# Fitting a minibinder to phosphopantetheine adenylyltransferase

A site that mixes hydrophobic side chains with charges and exposed backbone poses a chemical problem: a binder has to cover the greasy surface without stranding polar groups away from water. The target here was such a site on phosphopantetheine adenylyltransferase from Lactobacillaceae, an enzyme of coenzyme A biosynthesis.

Target sequence: MSKRVAVFPGSFDPLTNGHLDIIERASRMFDQLIVAVGTNTGKRPLFSVEEKISMIQAVTAGLPNVSVETISGLTVTFMHEHHATFLIRGLRNDQDFNYERDIANMNRTLAEDVESVFLLAKPENAQISSSILKEIVHFDGDVSAFVPTVVWTHLQEKRQQERQEKN

Starting minibinder, 77 residues: MLEFTIRPVNGEYSLEAPMRLEFSNGVSFVGTASEVFSFIKYELEYSADEDGQREFEELFDRFMAGELEELDFRLVN

Here is the predicted structure of the unmutated complex.
């Protein structure tokens, strides 16, 4: 019987050390944490939704109160469906705060029982985003310092498969 | 699936102007154009890659420029 259920939404394409840090910290603050993976249908994701779920489950296996779900609609609707009232976001800088404050106010207008909780990114994670990592990966760069080992392993496997398919 | 419309409340197309944001499931609210823009960008962060986010931003710019009477958006694969 969980009393405080939190949601941490994102694309997680790829999952980063910054994401994992927030997940671990939030898991200690709430009775349950749902990592909500976007099911977007845009072009050129690094990983399928199924792959992303598998990798997040692997890195959170030691966190018994963390689960992984998919989200495809409004965040507050997803939260109500899962009996969650806390929305977790990471903040990297002042610009993030301005946007996140406005978003939190609008979410509260849509669902009065939703509380936004912000966790400050550690300094070493503040400069790293999924879009920056995607660019580095696009040019065959090494992102092993910024992502969990399982993510780096999967990226290398995809590169190897792509090279073999060209042969 | 994220599908919505944005309409001016009083016919004004400024960042401070009130806009009605309505989702396909009937949920709606009124906020400034700036607040609506920020909210949709936030939701698209989970639902769309960078191309989908750019598509919305370009459509929003046209809407704010008065090229569109209302903005209709549907995230496509």
């Amino acid at each position: 019987m969980s009393k405080r259920v939190a949601v941490f939404p994102g694309s997680f394409d790829p999952l980063t050390n910054g994401h994992l840090d927030i997940i671990e910290r939030a898991s200690r603050m709430f009775d349950q944490l749902i990592v909500a993976v976007g099911t977007n249908t845009g072009k050129r994701p690094l990983f399928s939704v199924e792959e992303k779920i598998s990798m997040i489950q692997a890195v959170t296996a030691g966190l018994p109160n963390v689960s992984v779900e998919t989200i495809s609609g409004l965040t507050v609707t997803f939260m109500h469906e899962h009996h969650a009232t806390f929305l977790i976001r990471g903040l990297r800088n002042d610009q993030d705060f301005n946007y996140e404050r406005d978003i939190a106010n609008m979410n509260r207008t849509l669902a009065e029982d939703v509380e936004s909780v912000f966790l400050l990114a550690k300094p070493e994670n503040a400069q790293i985003s999924s879009s920056i990592l995607k660019e580095i990966v696009h040019f065959d760069g090494d992102v092993s310092a910024f992502v969990p080992t399982v993510v780096w392993t999967h990226l290398q496997e995809k590169r190897q498969q792509e090279r073999q398919e060209k042969n | 699936m994220l599908e919505f419309t944005i309409r001016p409340v009083n016919g004004e197309y400024s960042l401070e102007a009130p806009m009605r944001l309505e989702f396909s499931n009937g949920v709606s609210f009124v906020g400034t154009a700036s607040e609506v823009f920020s909210f949709i960008k936030y939701e698209l962060e989970y639902s769309a890659d960078e191309d989908g986010q750019r598509e919305f931003e370009e459509l929003f710019d046209r809407f704010m420029a008065g090229e569109l009477e209302e903005l209709d958006f549907r995230l496509v694969n």

All structures and outcomes came from computational prediction, and none was confirmed by experiment. Each candidate carried one mutation in the binder and was compared with the best design so far, from which it was made.

## The face of the binder's first helix

E43->K ranked far worse than the starting design. The binder's glutamate had rested against target L74 and formed hydrogen bonds with target T75, including its backbone. Lysine reverses the charge and cannot accept hydrogen bonds, which probably removed an anchor. The candidate could not be placed reliably on the target, so its new contacts were unknown.

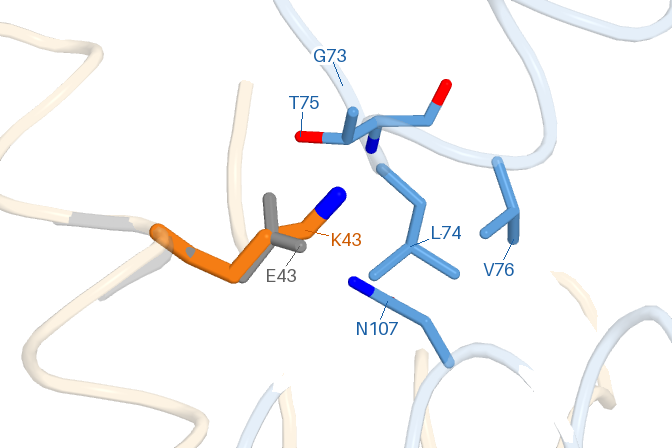
E43->K is laid onto the earlier design's pose, with the old side chain gray, the new one orange, and target residues including L74 and T75 blue. Only one of the repeated predictions is pictured each time, with dashes for its possible hydrogen bonds; the discussion ignores those that don't recur across predictions.

E35->I was predicted to be neutral and was set aside. Glutamate and isoleucine both lay against target M106. Elsewhere, binder V27 and F39 gained contacts with target L110 and I103, respectively, while binder D49 lost its hold on target G42 and K43. Such gains and losses may have cancelled.

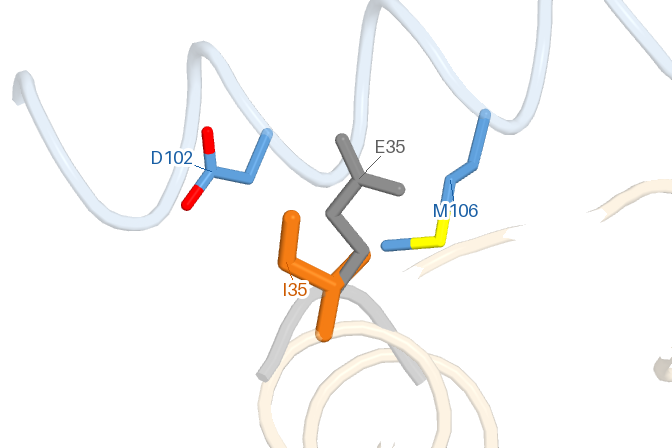
E35->I is shown beside target D102 and M106.

Y42->F ranked better and was carried forward. The tyrosine had touched target R89 and I103. Phenylalanine kept both, reached target T75 and L87, and made a hydrogen bond from its backbone to target Y99. Binder S34 and S38 also gained hydrogen bonds to target D102, although binder Y46 lost its bond to target R89. Removing the hydroxyl plausibly let the ring settle among nonpolar neighbors.

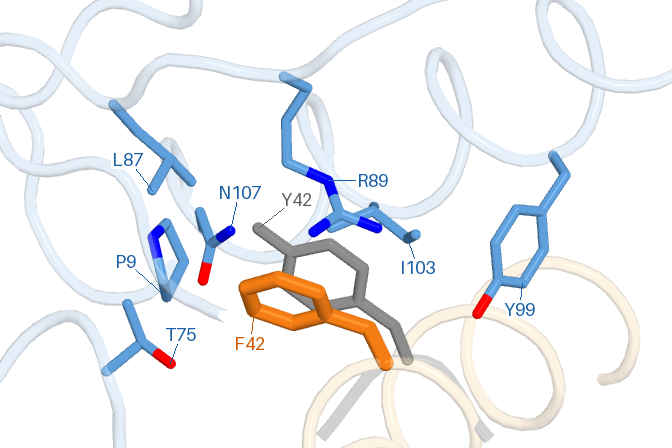
Y42->F is shown among target residues including T75, L87, R89, Y99 and I103.

Y46->F left the ranking about the same, so tyrosine stayed. In the best design so far, binder Y46 contacted target P9, G10, S11, G38 and I71 and formed a hydrogen bond with target T75. Phenylalanine retained only P9 and G10, suggesting that the hydroxyl and the wider contacts brought little net benefit.

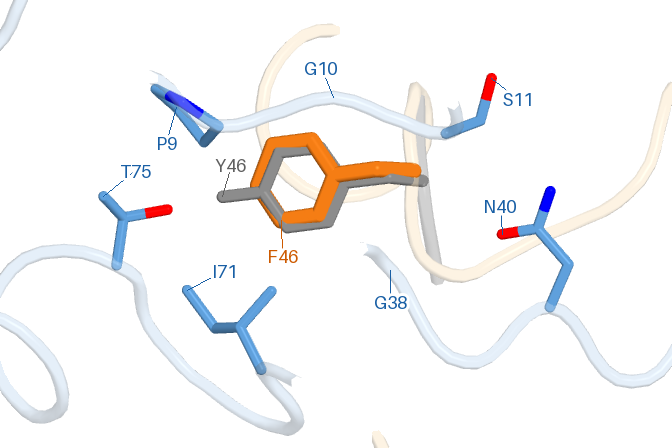
Y46->F appears with target P9, G10, S11, G38, I71 and T75.

F42->G was computed to be unfavorable. The backbone hydrogen bond to target Y99 survived, but the ring's packing against target T75, L87, R89 and I103 vanished, as did the bond from binder S34 to target D102. Glycine probably left a cavity, and its flexibility also tends to weaken helices.

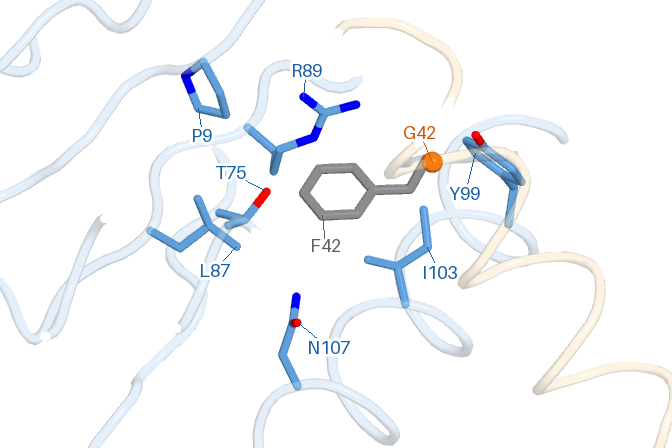
F42->G is drawn with target T75, L87, R89, Y99 and I103.

## The third strand and the helix beside it

F29->W ranked lower than the best design so far. On the binder's third strand, phenylalanine had met target M106, T109 and L110. Tryptophan kept M106 and T109 but lost L110, while binder E35 parted from target M106 and binder S34 lost its bond to target D102. The larger ring may have crowded this target helix.

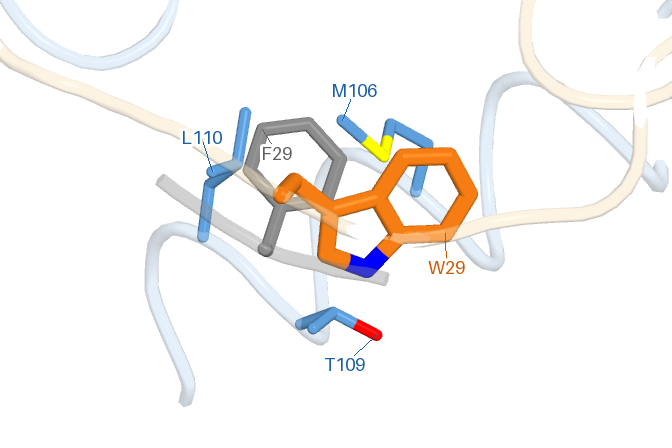
F29->W is shown against target M106, T109 and L110.

Y46->I, back on the first helix, was predicted to be beneficial and joined F42 in the best design so far. Isoleucine kept target P9 and G10 while giving up tyrosine's other packing and its bond to target T75. Binder E35 gained a hydrogen bond to target N105, and binder E45 lost its salt bridge with target R89. Phenylalanine had touched the same pair without benefit, so contacts alone did not explain the gain. A compact aliphatic shape may have fitted better.

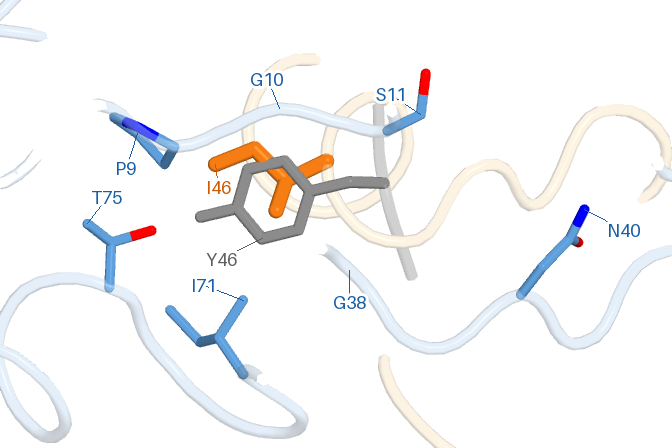
Y46->I is shown near target P9, G10, S11, I71 and T75.

I46->N was expected to hurt. Asparagine stayed against target P9 and formed a hydrogen bond with target T75, but lost target G10. Burying an amide costs favorable interactions with water, and the new bond apparently did not repay that cost and the reduced packing.

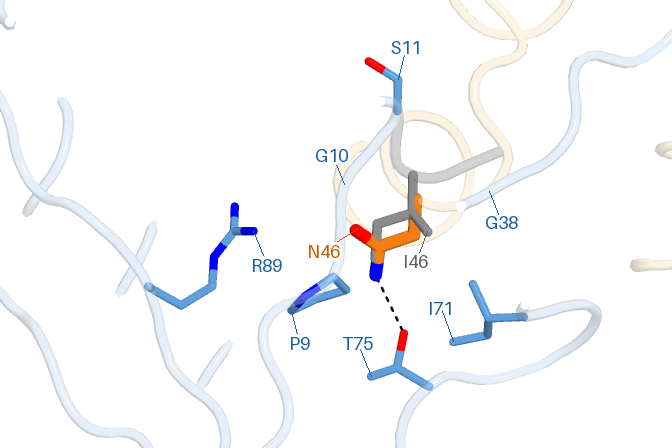
I46->N appears with target residues including P9, G10 and T75.

E35->L made no appreciable difference to the ranking and was not kept. Leucine preserved the packing on target D102 and M106 and removed a negative charge from beside D102. However, the hydrogen bond to target N105 went, along with those from binder S34 and S38 to target D102. Relief of repulsion may have been offset by the lost bonds.

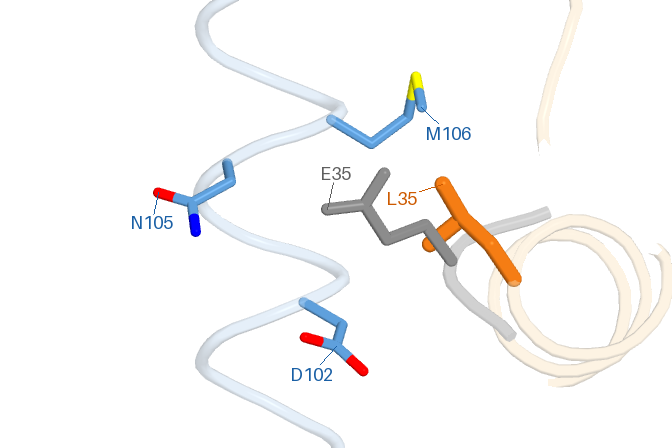
E35->L is drawn beside target D102, N105 and M106.

I46->H was predicted to be deleterious. Histidine held target G10 and reached target I71, but gave up target P9. Both polar replacements thus fell below isoleucine, consistent with a preference for a compact hydrocarbon over the target's proline and glycine.

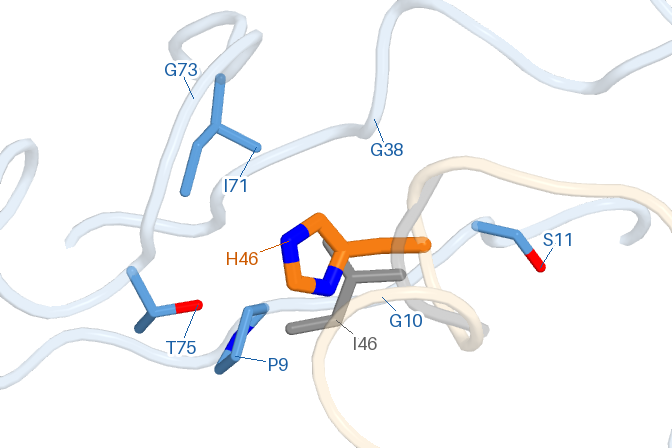
I46->H is shown with target residues including P9, G10 and I71.

## The loop after the helix and the binder's sheet

A48->H ranked about level with the best design so far, and alanine remained. In this binder loop, alanine had touched target S11, whereas histidine found no lasting partner. The small contact therefore seemed dispensable.

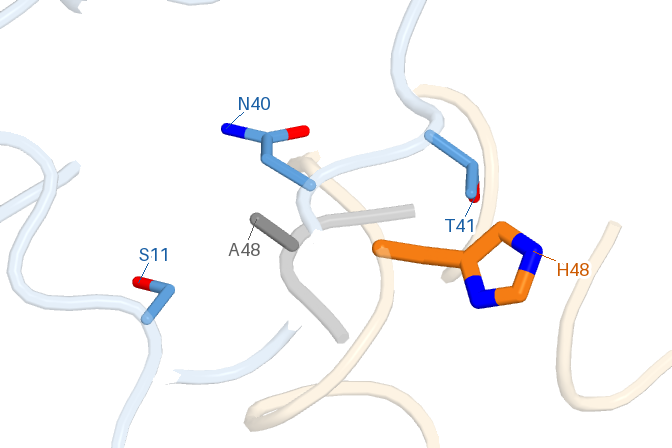
A48->H appears near target S11, N40 and T41.

V76->L, on the binder's fourth strand, was computed to be neutral and was dropped. Valine only grazed target S72 and G73, and leucine only brushed target N40. With so little surface engaged, an extra carbon presumably had little to offer.

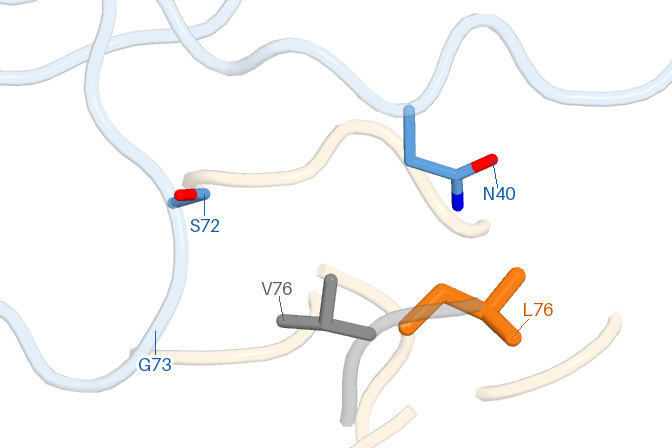
V76->L is shown with target N40, S72 and G73.

F29->G ranked far higher and was carried forward with F42 and I46. Glycine made only glancing contact with target M106, T109 and L110, where the ring had packed. Its neighbors took over: binder L21 reached target M106, and binder V27 met target L74 and L110, although binder E35 lost M106. Given that tryptophan had ranked below phenylalanine, a reasonable inference was that bulk here held the binder's sheet away from the target. The contrast with F42->G showed that a ring in contact with the target could be either a support or an obstacle.

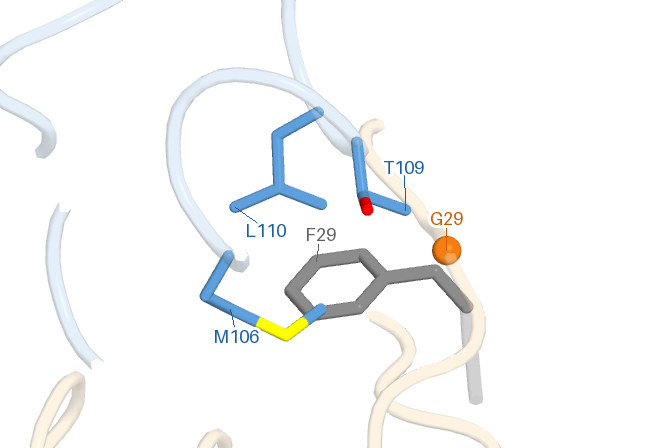
F29->G is drawn against target M106, T109 and L110.

## Serines along the first helix

S47->L was predicted to be neutral, so serine stayed. It had skimmed target T39, N40 and T41, whereas leucine leaned on target S72 and G73. Binder M1 and N25 gained hydrogen bonds to target S72 and T77, respectively, but binder I46 lost a backbone bond to target S11 and binder L21 left target M106. The candidate appeared to trade contacts of similar worth.

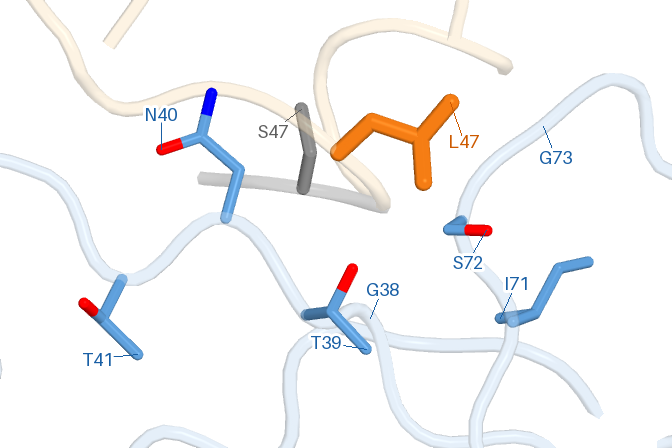
S47->L is shown near target T39, N40, T41, S72 and G73.

S38->N ranked much like the best design so far and was not adopted. Both serine and asparagine sat against target Y99 and D102 and formed a hydrogen bond with D102. Either small polar side chain seemed able to do the job.

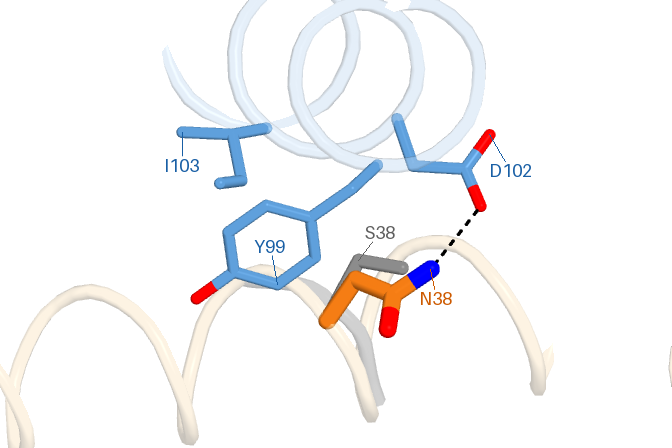
S38->N appears with target Y99, D102 and I103.

## The whole interface

The best design overall carried F29->G + Y42->F + Y46->I. It ranked far better than the start, and its interface was predicted with confidence.

Final sequence: MLEFTIRPVNGEYSLEAPMRLEFSNGVSGVGTASEVFSFIKFELEISADEDGQREFEELFDRFMAGELEELDFRLVN

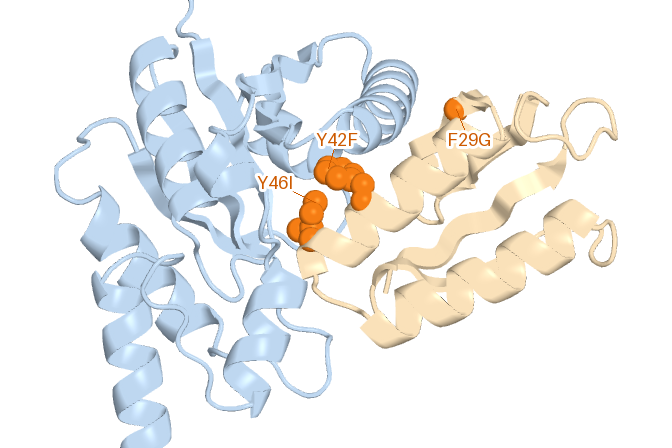
The final complex is shown with the target pale blue, the binder pale orange, and the side chains that differ from the start as orange spheres.

The predictions favored a binder helix that combined hydrophobic packing with a polar anchor. Binder E43 supplied the anchor through hydrogen bonds to target T75. Position 42 did best with phenylalanine, a ring without a hydroxyl, against target P9, T75, R89 and I103. Position 46 did best with compact, nonpolar isoleucine over target P9 and G10.

On the binder's sheet, the predictions favored glycine at position 29, apparently to make room for its neighbors. Binder L21, F23 and V27, together with F39 from the helix, covered the hydrophobic patch of target L74, M106 and L110, although none of these binder residues was varied. The substitutions tried at binder positions 35, 38, 47, 48 and 76 were tolerated without gain. The choices to avoid, by these predictions, were lysine at 43, glycine at 42, asparagine or histidine at 46, and a bulky aromatic ring at 29.